Biochemist: The starting design is a nanobody against an OmpA family protein from Alphaproteobacteria. How does it sit on its target?

Nanobody: QVQLQESGGGLVQPGGSLRLSCAASGGTGSDLLMSWVRQAPGEGREWVSSIISADGYTFYADSVKGRFTIARDNVKNTLYLLMDSLKSDDTAVYYCAKLVLTFGDRVYTHWGQGTQVTVSS

Target: MVNNAVNNARNCGVASVQIDGHTDTSGSATYNQGLSERRARAVRDEMVRLGVPTGSISLNAFGQTQLAVQTRDGVREPLNRRAEVRMDLR

Predicted complex (target, then binder):
């Protein structure tokens, strides 16, 4: 039933879009928390400009605490400098 | 640099169907969301549908729910809009848009040039 081709049951309204901001481990934890917030906010703002319904968008800022590629502290890693958009059915 | 080219528009009668395509090429950074946005003559842009790149979840404007389907072919890097039960209100230029996060940490939307859909008897 649910796939990328058809989605009549996944209407906006009760489900929420989650935007997760992340950083690598280069920079302080405090700086990276703020950077991850700005990254997530920029994605939301652009979705608003497209006209995507925004009443169900939640922002999550993880700083350097959820790496896509595991590294030790102080490591530049482009794969960790990211934002993720996902649907959360709460 | 991302390039988007829409195709598949045309003249169709009410109740008819069309499939729009948007071929995407080029670009750097992370692809987050692809969308269809339309603009009728003399009106502003109206968001139609989006698909989330990471999980494939799809969204529709109330005006097209149940009639339009957005889909993506990741092999061909092509976005589709399948339009059924077309009405005169669906007459518009349809634009493909791709939301990306670039390596410079900028969030940016690329737009195609649009394809005309005309629903008329």
């Amino acid at each position: 039933m649910v796939n990328n081709a058809v989605n009549n049951a996944r209407n906006c309204g009760v489900a929420s879009v989650q935007i997760d901001g992340h950083t690598d481990t280069s920079g302080s934890a405090t700086y990276n928390q703020g950077l991850s917030e700005r990254r997530a906010r920029a994605v939301r703002d652009e979705m608003v400009r497209l006209g995507v319904p925004t009443g169900s968008i939640s922002l999550n800022a993880f700083g350097q605490t959820q790496l896509a590629v595991q590294t030790r502290d102080g490591v530049r890693e482009p794969l960790n400098r990211r934002a993720e958009v996902r649907m959360d059915l709460r | 640099q991302v390039q988007l080219q829409e195709s598949g528009g045309g003249l169709v009668q009410p109740g008819g169907s069309l499939r729009l395509s948007c071929a995407a090429s080029g670009g750097t950074g992370s692809d987050l969301l692809m969308s269809w946005v339309r603009q009728a003559p003399g009106e502003g842009r109206e968001w139609v549908s989006s698909i989330i790149s990471a999980d494939g979840y799809t969204f529709y404007a109330d005006s097209v729910k149940g009639r339009f389907t957005i889909a993506r072919d990741n092999v061909k890097n092509t976005l589709y809009l399948l339009m059924d039960s077309l009405k005169s209100d669906d007459t518009a230029v349809y634009y493909c848009a791709k939301l990306v996060l670039t390596f410079g940490d900028r969030v940016y939307t690329h737009w195609g040039q649009g394809t005309q859909v005309t629903v008329s008897s």

Structural biologist: Every structure and binding effect here is computed, not measured. Numbering runs sequentially along each chain, with no antibody scheme.

The nanobody's CDR3 lies along a target helix: D105 forms a salt bridge with R39, V107 covers A42, V43 and E46, and L99 and T109 meet E46. Its L101 reaches R39, R82 and A83. In CDR1, L32 and L33 touch the target's hydrophobic V43, M47 and V85, while CDR2 follows the target strand from V85 to M87. Framework W47 and W111 cover target residues L50 to P53.

Biochemist: What does I52A/Y57N do in the first round?

Structural biologist: It is expected to help, and becomes the current lead. In CDR2, I52 spans the target's V85, R86 and M87, whereas alanine touches only V85. N57 stays against M87 and adds a hydrogen bond to its backbone, and the binder's D55 gains contact with R86. A smaller residue may let the loop settle against the strand, but neither mutation can take the credit alone.

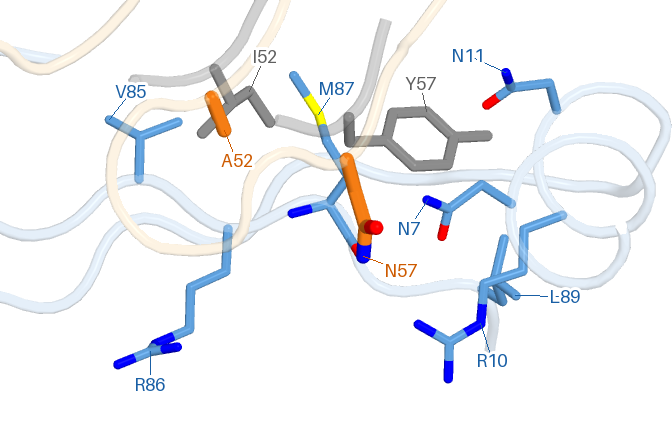
I52A/Y57N near target V85, R86 and M87, with old side chains gray, new ones orange and target residues blue. Throughout, dashed lines are the polar contacts of just the one model drawn; a bond that most other predictions lack is treated as absent in the text.

Biochemist: And A52N/T109V on that lead?

Structural biologist: That variant is far less likely to bind, by the model. It has no reliable pose, so only the old contacts offer clues. Valine cannot make the hydrogen bond from T109 to the target's E46, and asparagine puts a polar amide where A52 meets the target's nonpolar V85. Either could be costly.

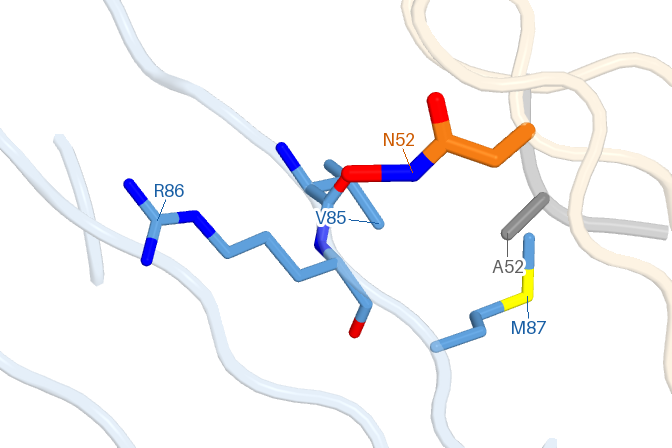
A52N beside target V85, R86 and M87.

Biochemist: What about A97Y, at the base of CDR3?

Structural biologist: It underperforms badly in silico. Alanine only grazes the target's L50, while tyrosine lies against L50 and hydrogen-bonds to E46. However, the binder's T109 loses its own bond to E46, and V107 loses touch with that glutamate. The ring seems to gain its contacts at its neighbors' expense.

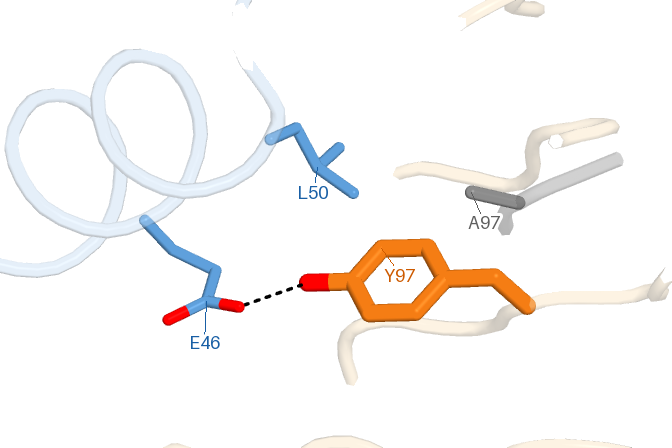
A97Y with target E46 and L50.

Biochemist: Further along CDR3, how does D105I/V107K fare?

Structural biologist: It is a far poorer predicted binder, with no dependable placement on the target. Isoleucine removes the charge that pairs with the target's R39, and lysine brings a positive charge to the spot over A42 and V43, near that arginine. Both look unfavorable, though their effects can't be separated.

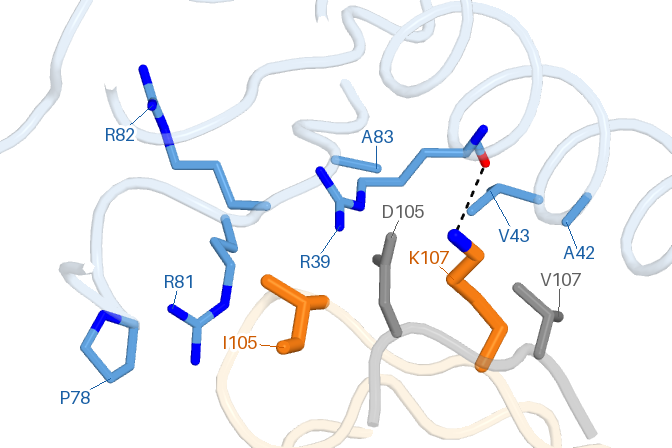
D105I/V107K near target R39, A42 and V43.

Biochemist: And V107Y by itself?

Structural biologist: It is expected to hurt. Tyrosine keeps the target's A42 and reaches R39, but gives up valine's contacts with V43 and E46. The binder moves, and its D55 loses a hydrogen bond to the target's M87 backbone. The ring is probably too large for this stretch of helix.

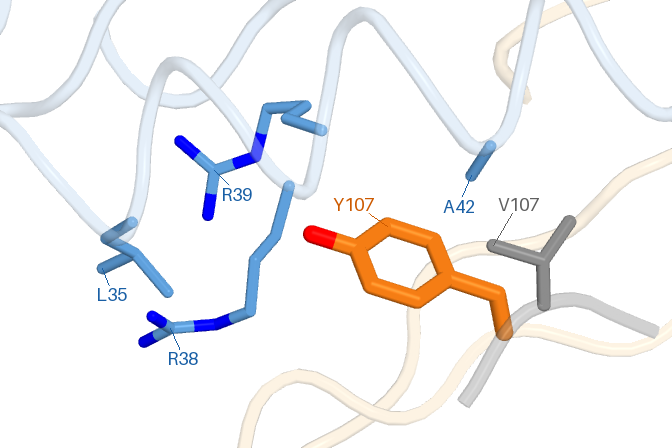
V107Y near target R39 and A42, with the old binder laid onto the new pose.

Biochemist: What happens with L99Y/D105G?

Structural biologist: By the model, binding becomes much less likely, and no trustworthy pose emerges. Glycine forfeits the salt bridge to the target's R39, while tyrosine may crowd the place where L99 rests against the target's E46. Losing D105 again accompanies a large drop, but again another mutation comes with it.

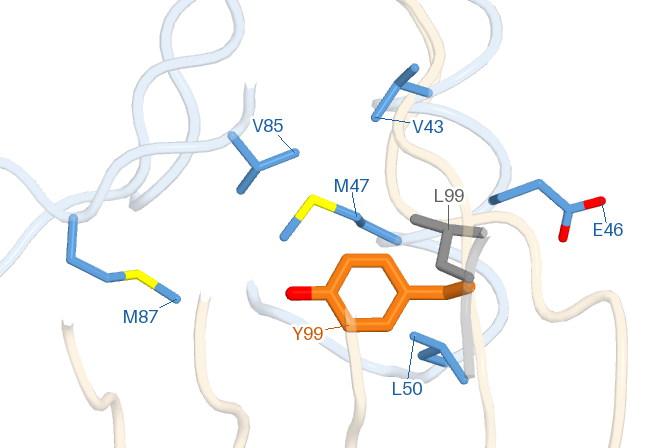
L99Y near target V43, E46 and M47, with the variant laid onto the earlier design's pose.

Biochemist: How about L32I in CDR1?

Structural biologist: It outperforms the current lead in silico and replaces it. Leucine touches the target's V43 and A83 at this stage, and isoleucine keeps both while adding V85. Branching closer to the backbone apparently fits the hydrophobic surface between helix and strand better, with no extra bulk.

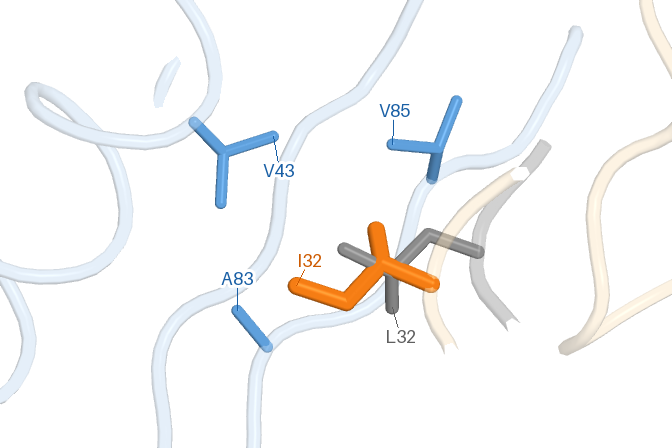
L32I with target V43, A83 and V85.

Biochemist: What comes of N57Y/G104D?

Structural biologist: The result is a better predicted binder, and both mutations carry forward. N57 by now only skims the target's M87, whereas the restored tyrosine lies against V17 and M87. The binder's L33 also picks up V85, and its F59 trades M87 for M47. Position 104 has no stable contact before or after. The ring's hydrophobic coverage is a plausible cause, but a contribution from the aspartate can't be excluded.

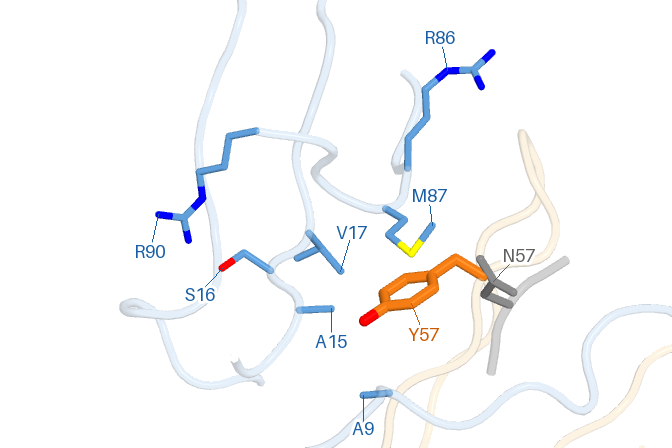
N57Y near target V17, R86 and M87.

Biochemist: What does L101D do in CDR3?

Structural biologist: It makes binding less likely, by the model. Leucine leans on the target's R82, while aspartate forms a salt bridge with R39 and a hydrogen bond to the A83 backbone. Meanwhile the binder's I32 loses A83 and its L33 loses V85. The polar bonds may not repay that lost packing and the cost of stripping water from a charge.

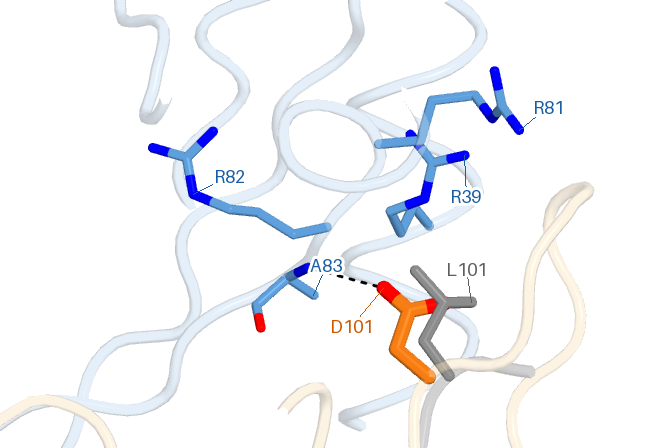
L101D among target R39, R82 and A83.

Biochemist: And A97G?

Structural biologist: That underperforms in silico. The faint contact with the target's L50 disappears and the binder repositions, separating its L33, Y57 and F59 from V85, V17 and M47 respectively. Glycine may loosen the base of CDR3. Taken with the tyrosine result, this suggests alanine supports the loop without crowding it.

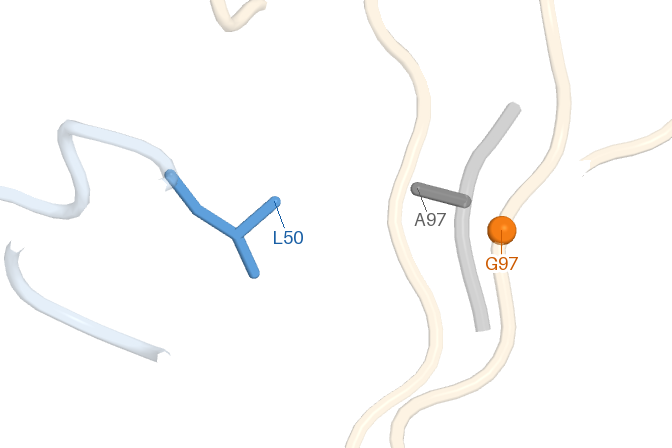
A97G beside target L50.

Biochemist: How does the round with S35F/V107L go?

Structural biologist: The pair is expected to hurt. Phenylalanine makes fuller contact with the target's L50 than serine does, but leucine keeps only A42 and V43, letting go of E46. The pose changes, and the binder's L33 comes off V85. Added bulk at either position could be responsible.

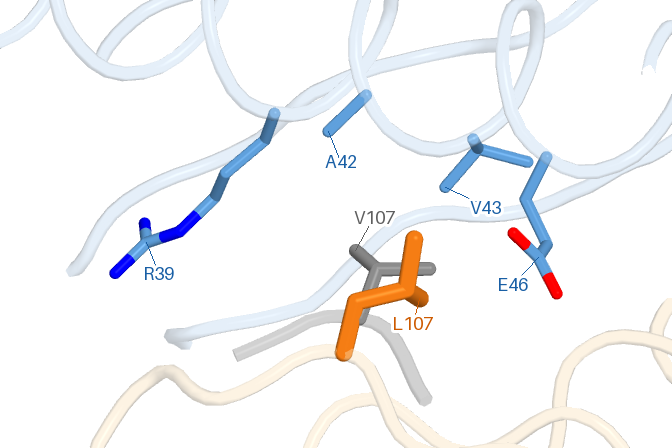
V107L near target A42, V43 and E46.

Biochemist: What about L101Y?

Structural biologist: It gives a poorer predicted binder. Tyrosine retains the target's R82, adds A83 and hydrogen-bonds to R39. Yet the binder's I32 loses A83, and its A54 loses R86. As with aspartate, a new bond to R39 seems not to offset disturbed packing elsewhere.

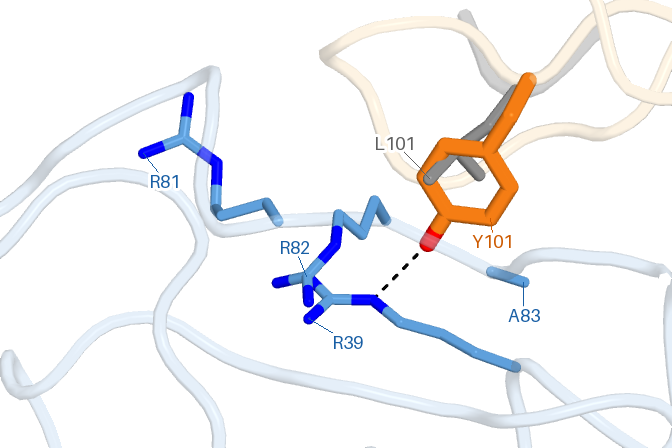
L101Y among target R39, R82 and A83.

Biochemist: Back in CDR2, what is the effect of A52L/Y57R?

Structural biologist: The variant is less likely to bind, by the model. Leucine extends from the target's V85 to R86, while arginine keeps M87 but lacks tyrosine's contact with V17. The binder shifts, drawing its L33 off V85 and its F59 off M47. Crowding at 52 and a charge on a hydrophobic patch are both possible causes.

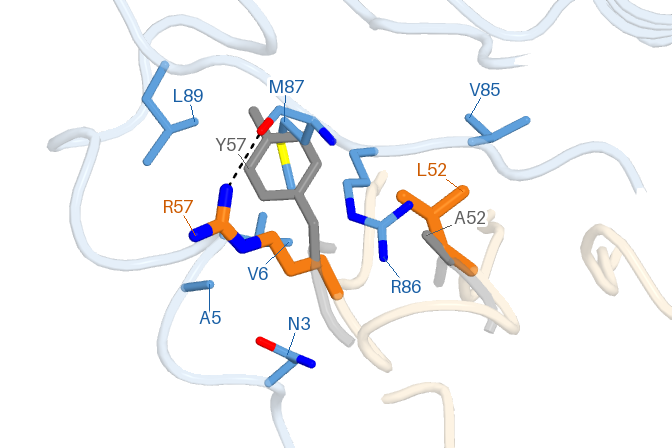
A52L/Y57R near target V85, R86 and M87.

Biochemist: And I51W, next door?

Structural biologist: Predicted binding is essentially unchanged, so the current lead stays. Neither isoleucine nor tryptophan makes lasting contact with the target, which probably explains why the extra size is tolerated.

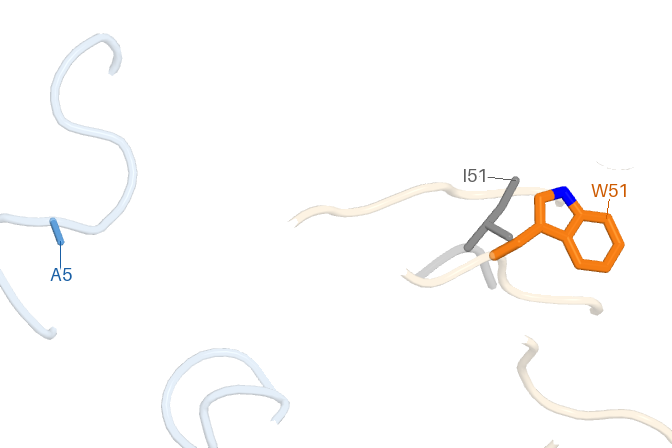
I51W with target A5.

Biochemist: What about A52L/R106E?

Structural biologist: It underperforms by a wide margin in silico. Leucine again adds the target's R86 and the binder again moves, with its L33, Y57 and F59 losing V85, V17 and M47. Position 106 has no persistent contact with either charge, so the contacts don't explain why this pair fares so much worse.

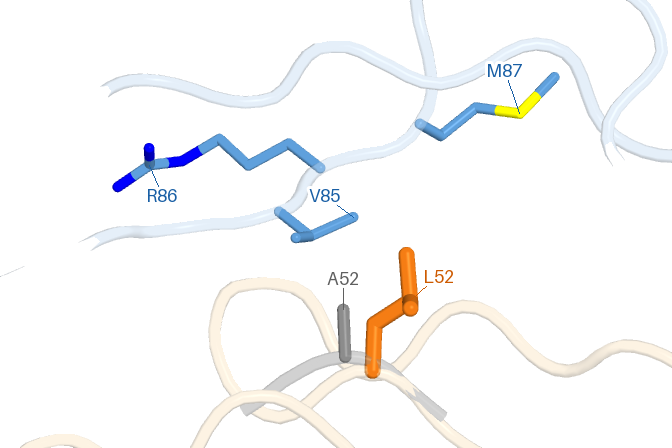
A52L beside target V85, R86 and M87.

Biochemist: How does A54R/L101I compare with the current lead?

Structural biologist: It is expected to hurt a great deal. A54 sits against the target's E84 and R86. Arginine there forms salt bridges with D20 and E84, but also brings its positive charge close to R86. Isoleucine at 101 swaps the target's R82 for R39, and in the altered pose the binder's L33 and Y57 lose V85 and V17. Repulsion may contribute, though neither mutation is isolated.

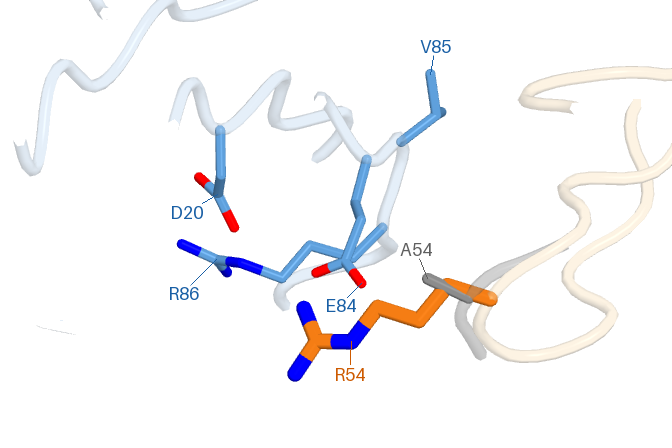
A54R with target D20, E84 and R86.

Biochemist: And A52F alone?

Structural biologist: That is a poorer predicted binder. Beyond alanine's contact with the target's V85, the ring reaches V17, M47 and R86. But the binder is displaced, its Y57 and F59 both leave V17, and its L33 leaves V85. This single mutation supports the idea that bulk at 52 competes with the surrounding side chains.

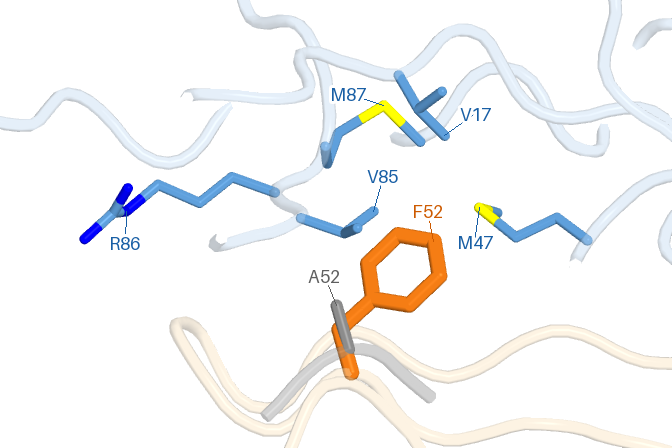
A52F among target V17, M47, V85 and R86.

Biochemist: What does S30W do in CDR1?

Structural biologist: By the model, it makes binding far less likely. Serine just brushes the target's R82, whereas tryptophan reaches L79 and hydrogen-bonds to the R81 backbone. The binder moves and its L33 loses V85, so accommodating the ring may disturb the central fit, though the contacts hardly account for so large a drop.

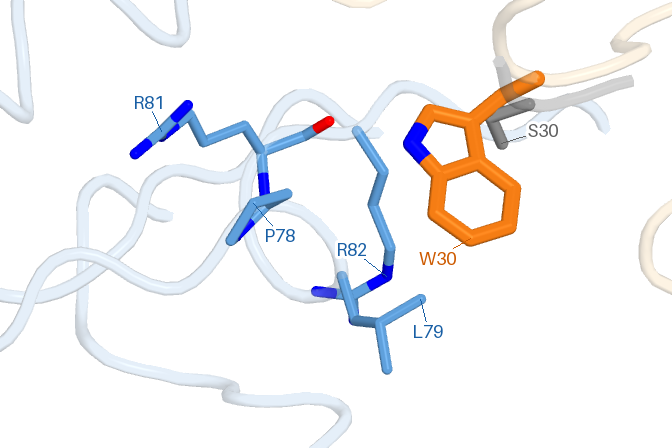
S30W near target L79, R81 and R82.

Biochemist: And L101Y/V107W?

Structural biologist: The combination underperforms in silico. Tyrosine keeps the target's R82, adds R81 and hydrogen-bonds to R39, while tryptophan holds A42 and V43 but exchanges E46 for R39. The binder's I32 loses A83, just as with L101Y alone, so the tryptophan's share is unclear.

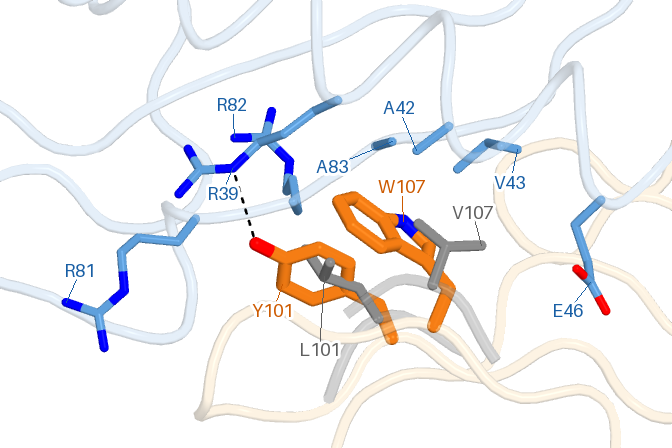
L101Y/V107W near target R39, A42, V43 and R82.

Biochemist: Which design comes out best overall?

Structural biologist: The current lead, which differs from the start by L32I/I52A/G104D, with position 57 back at tyrosine. It is a far better predicted binder than the starting design, and its interface is modelled with confidence.

Its sequence is: QVQLQESGGGLVQPGGSLRLSCAASGGTGSDILMSWVRQAPGEGREWVSSIASADGYTFYADSVKGRFTIARDNVKNTLYLLMDSLKSDDTAVYYCAKLVLTFDDRVYTHWGQGTQVTVSS

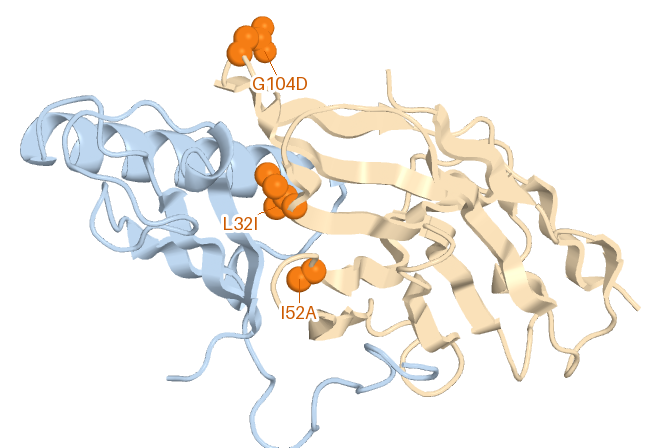
The final complex, with the target pale blue, the binder pale orange and the side chains changed by L32I/I52A/G104D as orange spheres.

Biochemist: So what does this target want from a binder?

Structural biologist: The predictions favor closely fitted hydrophobic coverage of the target's V17, V43, M47, V85 and M87. On the binder, that means isoleucine at 32, leucine at 33, a small alanine at 52 and aromatic rings at 57 and 59, with D55 bonding to the strand's backbone and W47 and W111 covering the end of the helix and the loop beyond.

In CDR3, they favor keeping an acidic residue at 105 opposite the target's R39, a compact valine at 107 and a hydroxyl at 109 for the target's E46, although 105 and 109 are only varied in pairs. Alanine at 97 and leucine at 101 are preferred to the alternatives tried.

They disfavor large rings at binder positions 30, 52, 97 and 107, glycine at 97, and polar replacements at 101. A new hydrogen bond or salt bridge is not expected to help when it comes at the cost of the hydrophobic packing made by the binder's residues 32, 33, 57 and 59.